Designing a minibinder against a bacterial pyrophosphokinase

The starting design was a 65-residue minibinder, modelled with its first helix and the loops on either side lying against the target. That target was 2-amino-4-hydroxy-6-hydroxymethyldihydropteridine pyrophosphokinase, an enzyme of bacterial folate synthesis. All structures and binding effects here were computed, and experiments would be needed to confirm them.

Target sequence: MKNRVFIGIGSNVGDRIKNCIDGIKAIARDRRACIRSASSFYLTSPVSEITQEDFVNCAISIDWDDTAFELLHLLNGIEAGMGRMRSIKDGPRIIDLDILLFGDAVIDEASLTVPHPELHRRKFAIVPCIEIEEGIVHPSYNKPLKEFLPHINDSQKIVLLKDRKEVPDFN

Starting binder: MRKLTRKQRAFDKFAIELYREYGVLVIPDFASNSIEEAQADFLKKLEEEASQELADKFIEWLKSQ

In silico complex, binder last:
Amino acid sequence: MKNRVFIGIGSNVGDRIKNCIDGIKAIARDRRACIRSASSFYLTSPVSEITQEDFVNCAISIDWDDTAFELLHLLNGIEAGMGRMRSIKDGPRIIDLDILLFGDAVIDEASLTVPHPELHRRKFAIVPCIEIEEGIVHPSYNKPLKEFLPHINDSQKIVLLKDRKEVPDFN
Amino acid sequence: MRKLTRKQRAFDKFAIELYREYGVLVIPDFASNSIEEAQADFLKKLEEEASQELADKFIEWLKSQ
Repeated sequence: MKNRVFIGIGSNVGDRIKNCIDGIKAIARDRRACIRSASSFYLTSPVSEITQEDFVNCAISIDWDDTAFELLHLLNGIEAGMGRMRSIKDGPRIIDLDILLFGDAVIDEASLTVPHPELHRRKFAIVPCIEIEEGIVHPSYNKPLKEFLPHINDSQKIVLLKDRKEVPDFN
Repeated sequence: MRKLTRKQRAFDKFAIELYREYGVLVIPDFASNSIEEAQADFLKKLEEEASQELADKFIEWLKSQ
């Protein structure tokens, strides 16, 4: 049984584009995953008060042949592995991998919330997803994801950094 | 992206149900706000953009938390 999944990818440490590409490649190596599409890469402002470098963000859609919890386990492992290879053990993580949507599922568990609770609040998650699938729906609201954009604060800056035509084919 | 606390998730569910039942879209803002600040902002938006009836429903929901 395959599930259509959207995964958000972000990095704000080091070679941010390479980190995102490496994260996607790590997902693609798992036999349960088939990459269907990747968005452009965007330069995005941090949403916190703490001064930090801008993020590079993108999204992918995949077919996933296991549960959302198994996907979470895979993604957590990739994040830990990339962090351990590039930083001191307690240093900052260089990659964020988030389950944004898992088919039309709604999951509300301590360990996993799907759709991601920040999805409809963040341009850096919405814009890449609608680039992949313009009519994509937020299943909790039963509302097209693009329709949340007018409600997001203009302070969230997002700029195209690398067009999807320039992104490697991950298959 | 950050995970929401249990209280933030409950608040988010209220906002989702409000939209589904009444067609009023007001999104709790957790970015720079404490949950109390997010609640005050949400209430103000309901009073300004929707109705006192919905604002009162939110107040009653808060009491149940």

At the binder's N-terminus, Met1 nestled among target residues including Asp98, His116 and Phe124. The first helix formed salt bridges to the target's Asp108 and Arg121 and reached its Ser140–Lys143 loop. Beyond that helix, binder Leu25, Ile27 and Phe30 covered a surface running from target Phe148 to Arg121. Each trial mutated the binder and was compared with the baseline, the best design up to that point.

Trial 1 put arginine in place of Lys3, alanine in place of Arg20 and threonine in place of Pro28, and predicted binding was reduced. Ala20 lost arginine's hydrogen bond to the backbone of target Ser140, a plausible cost. Thr28 kept the backbone hydrogen bond to target Arg121, while Arg3 only grazed Ser111. A new salt bridge from binder Asp29 to target Arg122 did not compensate.

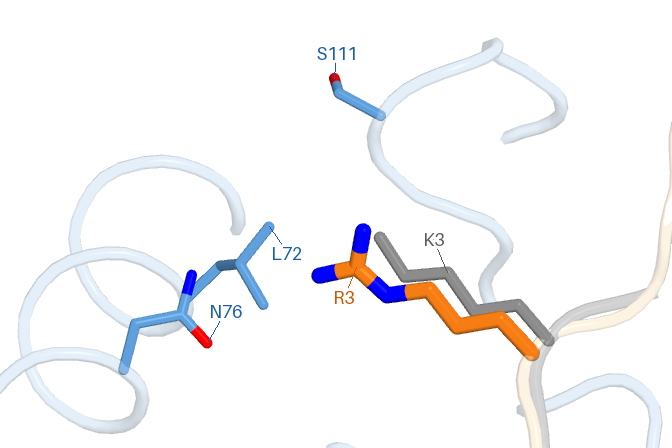
Arginine (orange) in place of Lys3 (gray), with target Leu72, Asn76 and Ser111 (blue). Each close-up shows one of several predicted models, with close polar atoms joined by dashes; the text counts only contacts that most of the models share.

Trial 2, with aspartate in place of Leu4 and asparagine in place of Arg20, was predicted to destabilize the complex. The variant could not be placed reliably, so only the old contacts offered clues. Leu4 had rested against target Pro117, a nonpolar ring poorly suited to a charged partner, and asparagine may have been too short to reach Ser140.

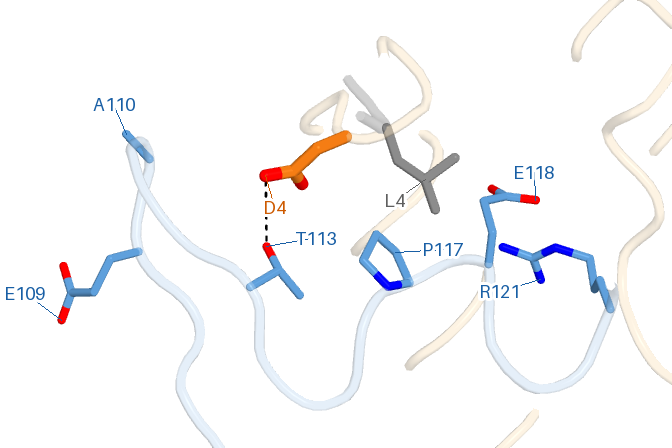
Aspartate in place of Leu4, with target Thr113, Pro117 and Glu118.

In trial 3, glutamine in place of Lys13 and valine in place of Ile27 were predicted to be damaging. Neutral Gln13 gave up the salt bridge to target Asp108. Val27 still met the target's His120 and Arg121 and added Phe148, making the lost charge pair the likelier explanation.

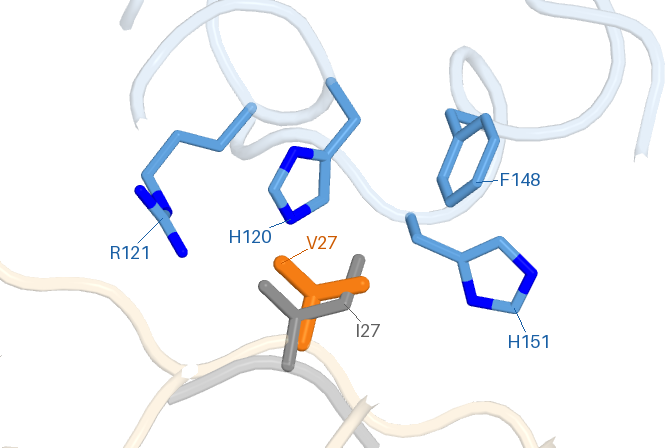
Valine in place of Ile27, with target His120, Arg121, Phe148 and His151.

Trial 4 introduced threonine in place of Asp12 and serine in place of Arg20. Predicted binding fell sharply, and no dependable binding arrangement emerged. Threonine lacked the charge for Asp12's salt bridge to target Arg121, and serine lacked the reach of Arg20. Either could have contributed.

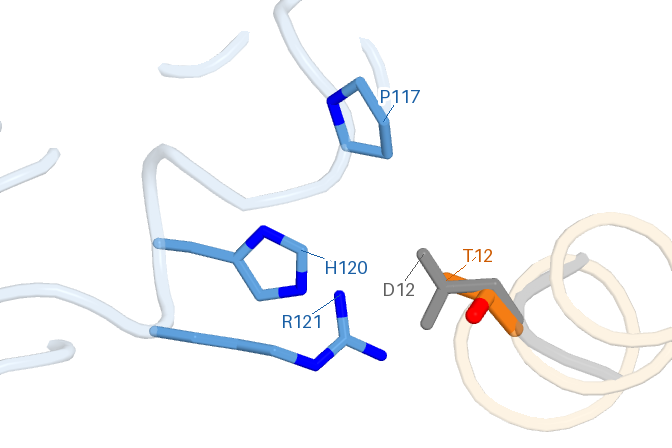
Threonine in place of Asp12, overlaid on the baseline pose, with target Pro117, His120 and Arg121.

With glutamate in place of Asp12 and phenylalanine in place of Arg20, trial 5 was predicted to be severely damaging. Its pose was uncertain. Glutamate preserved the charge facing target Arg121, though its extra length may have fitted poorly. Phenylalanine's side chain could not donate a hydrogen bond to Ser140, so the result did not prove glutamate unsuitable.

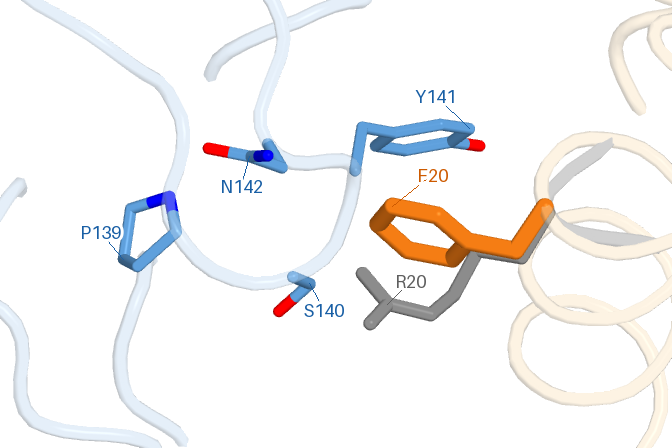
Phenylalanine in place of Arg20, overlaid on the baseline pose, with target Pro139 through Asn142.

Trial 6 used alanine in place of Arg9 and isoleucine in place of Phe30, which were predicted to destabilize the complex greatly. No trustworthy pose resulted. Arg9 had formed a salt bridge with target Asp108 and touched Thr113. Phe30 had lain against target Arg121, and branched isoleucine may have replaced that flat ring poorly.

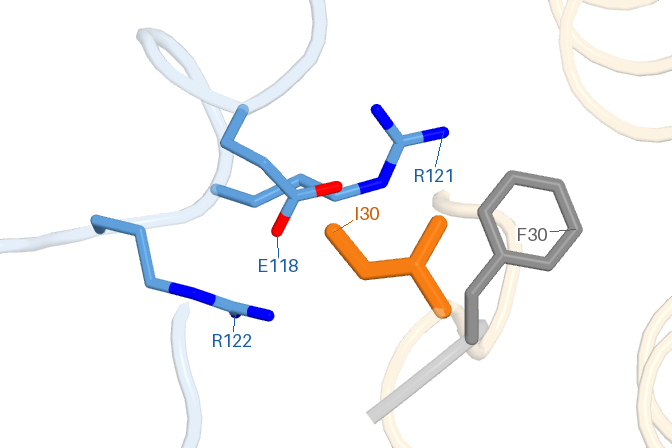
Isoleucine in place of Phe30, overlaid on the baseline pose, with target Glu118, Arg121 and Arg122.

Serine in place of Ile16 and tyrosine in place of Phe30 greatly reduced predicted binding in trial 7. The binder's position was unresolved. Ile16 had supplied nonpolar bulk against target Ser140 and Tyr141, which small, polar serine probably could not match. Tyrosine retained an aromatic ring, making it the milder chemical change.

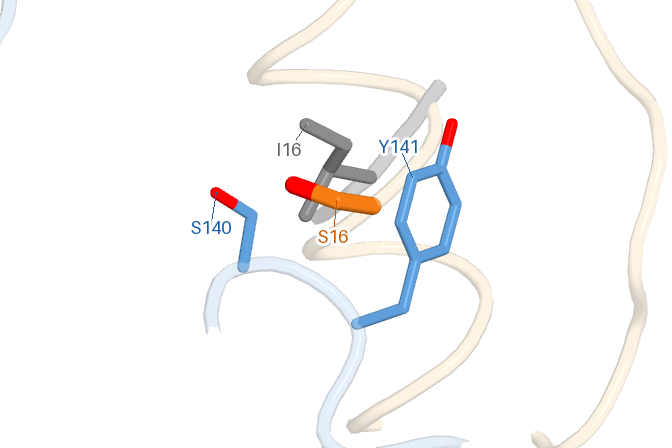
Serine in place of Ile16, with target Ser140 and Tyr141.

Trial 8 combined phenylalanine in place of Arg2, leucine in place of Asp12 and methionine in place of Phe30. The set was predicted to be highly damaging and gave no reliable pose. Arg2 had only brushed target His116 and Glu118. The other mutations removed both a negative charge and a ring from beside target Arg121, which seemed the greater loss.

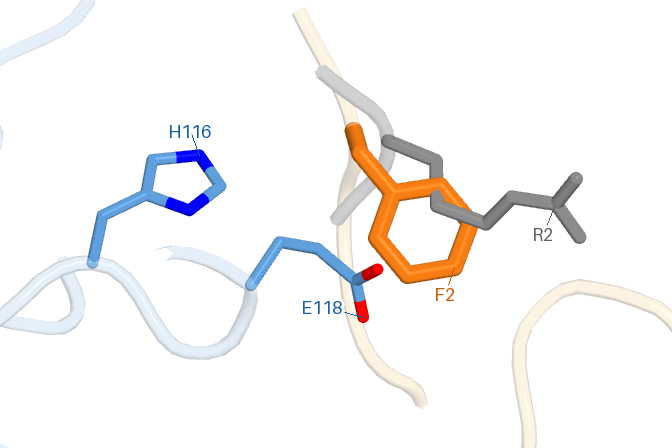
Phenylalanine in place of Arg2, overlaid on the baseline pose, with target His116 and Glu118.

Trial 9 placed aspartate in place of Ala31 and asparagine in place of Asp41, and predicted binding was greatly improved. This became the baseline. Ala31, in the loop after the first helix, had scarcely reached target Val47 and Arg122, whereas Asp31 formed a salt bridge with Arg122. The gain came despite like charges approaching: binder Asp31 near target Glu118, and binder Arg2 near target Arg122. Position 41, in the second helix, made no lasting target contact before or after, so the new bridge was the probable cause, although it was not tested alone.

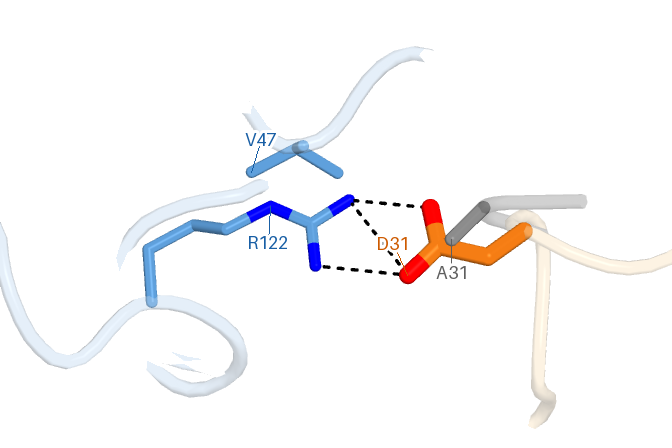
Aspartate in place of Ala31, with target Val47 and Arg122.

In trial 10, valine in place of Ile16, serine in place of Pro28 and tyrosine in place of Phe30 were predicted to destabilize the complex severely. The pose could not be trusted. Valine offered less bulk to target Tyr141, and losing proline may have loosened the binder loop whose backbone bonded to Arg121. As in trial 7, tyrosine accompanied a smaller residue at position 16, leaving its own effect unknown.

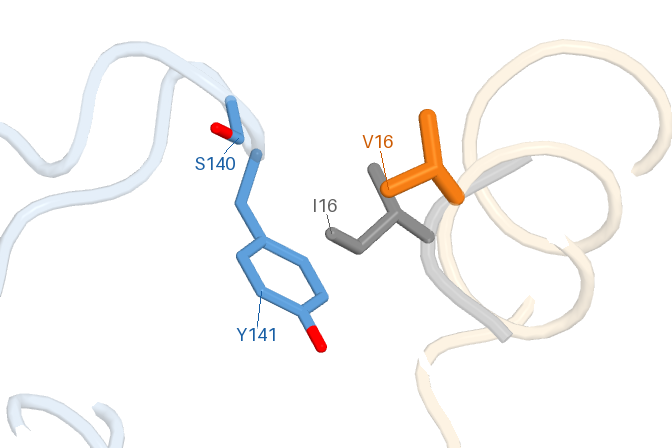
Valine in place of Ile16, overlaid on the baseline pose, with target Ser140 and Tyr141.

Trial 11 had lysine in place of Met1, glutamate in place of Arg2 and tyrosine in place of Lys3. Predicted binding was much reduced. The binder shifted, and Lys1 formed a salt bridge with target Glu79 while abandoning methionine's contacts with His116, Glu118 and Phe124. Glu2 made no persistent contact, and Tyr3 traded a hydrogen bond to the target's Ala110 backbone for contact with Pro117. Farther away, binder Tyr19 lost its hydrogen bond to target Lys143. The new contacts apparently could not replace the original fit.

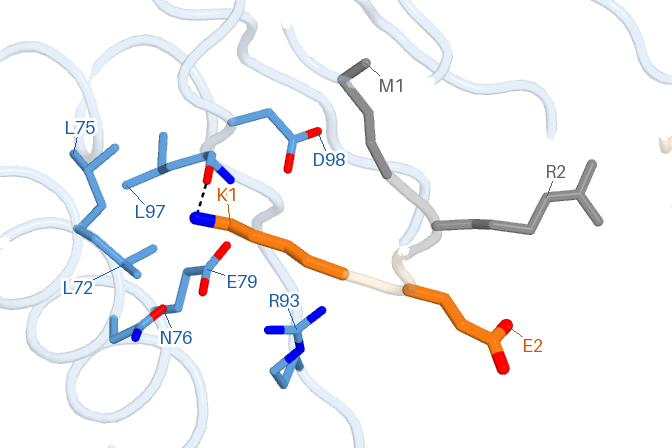
Lysine in place of Met1 and glutamate in place of Arg2, with the old binder overlaid on the new pose and target Glu79, Leu97 and Asp98.

Serine in place of Val24 and lysine in place of Glu47, in trial 12, were predicted to be damaging. Neither the loop position nor the second-helix position engaged the target consistently, before or after. The contacts did not explain this result.

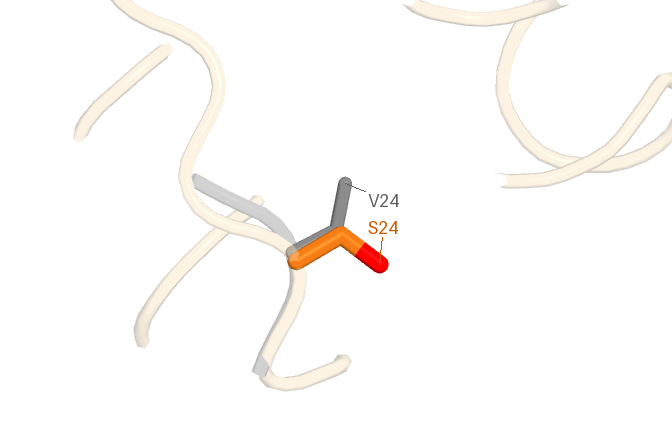
Serine in place of Val24, with no target residue near enough to draw.

Trial 13 brought glutamate in place of Gln8, tyrosine in place of Phe30 and glycine in place of Ser32, together predicted to stabilize the complex. This became the baseline. Tyr30 lay against target Arg121 as phenylalanine had, and positions 8 and 32 had no sustained target contact in either design. Binder Arg2 no longer sat near target Arg122, perhaps easing repulsion. No single mutation could be credited, but tyrosine was evidently tolerated in this setting, shifting suspicion toward its companions in trials 7 and 10.

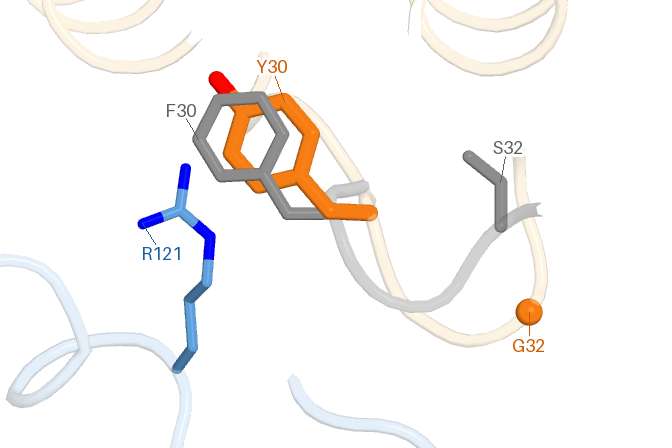
Tyrosine in place of Phe30 and glycine in place of Ser32, with target Arg121.

Trial 14, with methionine in place of Tyr19, glutamine in place of Ile27 and tryptophan in place of Tyr30, was predicted to be very damaging. No convincing pose was found. Methionine lacked the ring and hydroxyl with which Tyr19 had engaged target Tyr141 and Lys143. Glutamine brought polarity where Ile27 had met target His120, Arg121, Phe148 and His151, and tryptophan may have been too large beside Arg121.

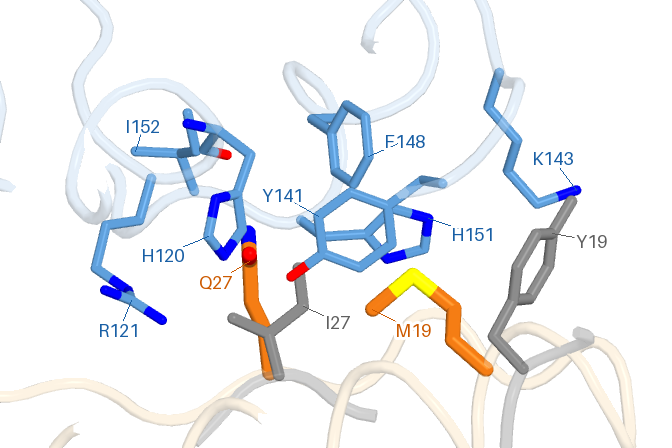
Glutamine in place of Ile27 and methionine in place of Tyr19, with target His120, Tyr141, Lys143 and Phe148.

Trial 15 put glutamate in place of each of Asp12, Arg20 and Asp31. Predicted binding dropped steeply, leaving the pose in doubt. The longer acids may have misaligned the salt bridges to target Arg121 and Arg122, while Glu20 could not replace arginine as a hydrogen-bond donor to Ser140.

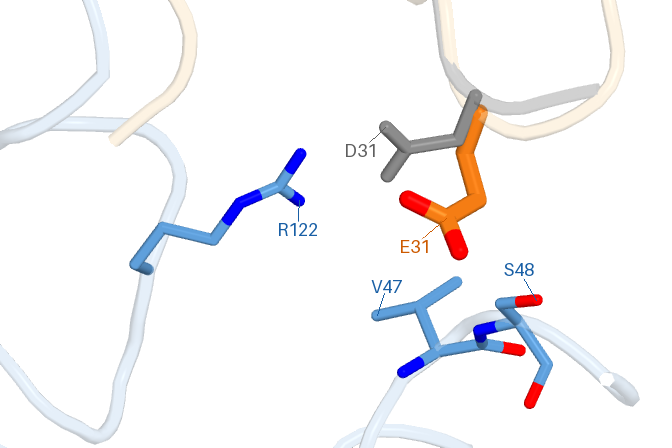
Glutamate in place of Asp31, overlaid on the baseline pose, with target Val47, Ser48 and Arg122.

Lysine in place of Arg20 and glutamine in place of Asp31, in trial 16, were predicted to destabilize the complex strongly. Lys20 kept the positive charge but only skimmed target Ser140, losing the hydrogen bond. Gln31 lost the salt bridge and made just glancing contact with target Val47, Arg122, Ser155 and Gln156. Both losses suggested that general polarity was no substitute for a specific pairing.

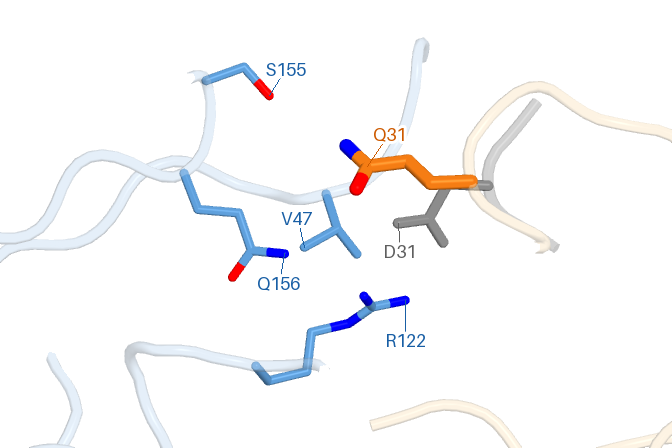
Glutamine in place of Asp31, with target Val47, Arg122, Ser155 and Gln156.

Trial 17 tested isoleucine in place of Lys13, alanine in place of Tyr19 and tyrosine in place of Arg20, and predicted binding was reduced. Ile13 lost the salt bridge to target Asp108. Ala19 still touched Tyr141 but let go of Lys143, and Tyr20 leaned on Asn142 instead of bonding to Ser140. Added contact between binder Ile27 and target Tyr141 seemingly did not offset these polar losses.

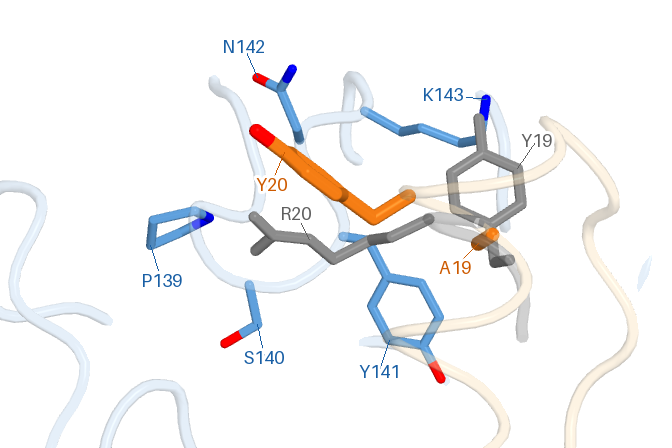
Alanine in place of Tyr19 and tyrosine in place of Arg20, with target Pro139 through Lys143.

The best design overall came from trial 13. It carried Asp31 and Asn41 from trial 9, together with Glu8, Tyr30 and Gly32. Its interface was modelled with confidence, and its predicted binding was much improved over the start.

Final binder: MRKLTRKERAFDKFAIELYREYGVLVIPDYDGNSIEEAQANFLKKLEEEASQELADKFIEWLKSQ

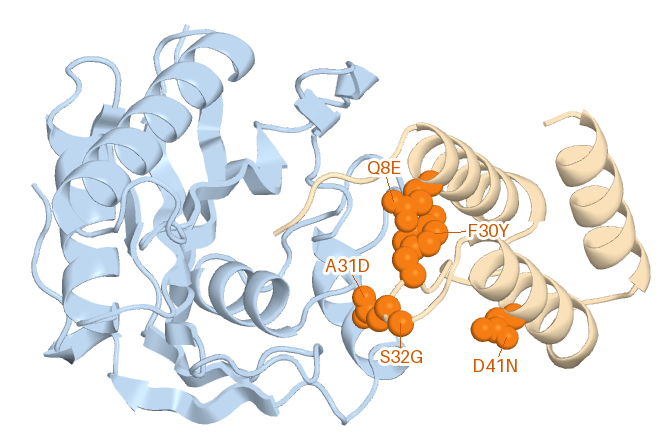
The final complex, with the target pale blue, the binder pale orange and the side chains that differ from the start as orange spheres.

Mutations always came in groups, so preferences at single positions remained inferences. The predictions favored binder aspartates at 12 and 31 for target Arg121 and Arg122, and positive side chains at 9 and 13 for Asp108. Along the target's Ser140–Lys143 loop, they favored isoleucine at 16, tyrosine at 19 and arginine at 20, where every replacement belonged to a poorer design. Nonpolar Met1, Leu4, Leu25 and Ile27 supplied packing, with Pro28 and a phenylalanine or tyrosine at 30 beside target Arg121. The predictions argued against removing those charge pairs, shrinking Ile16, making the packing residues polar, or assuming that a side chain of the same charge would do the same job.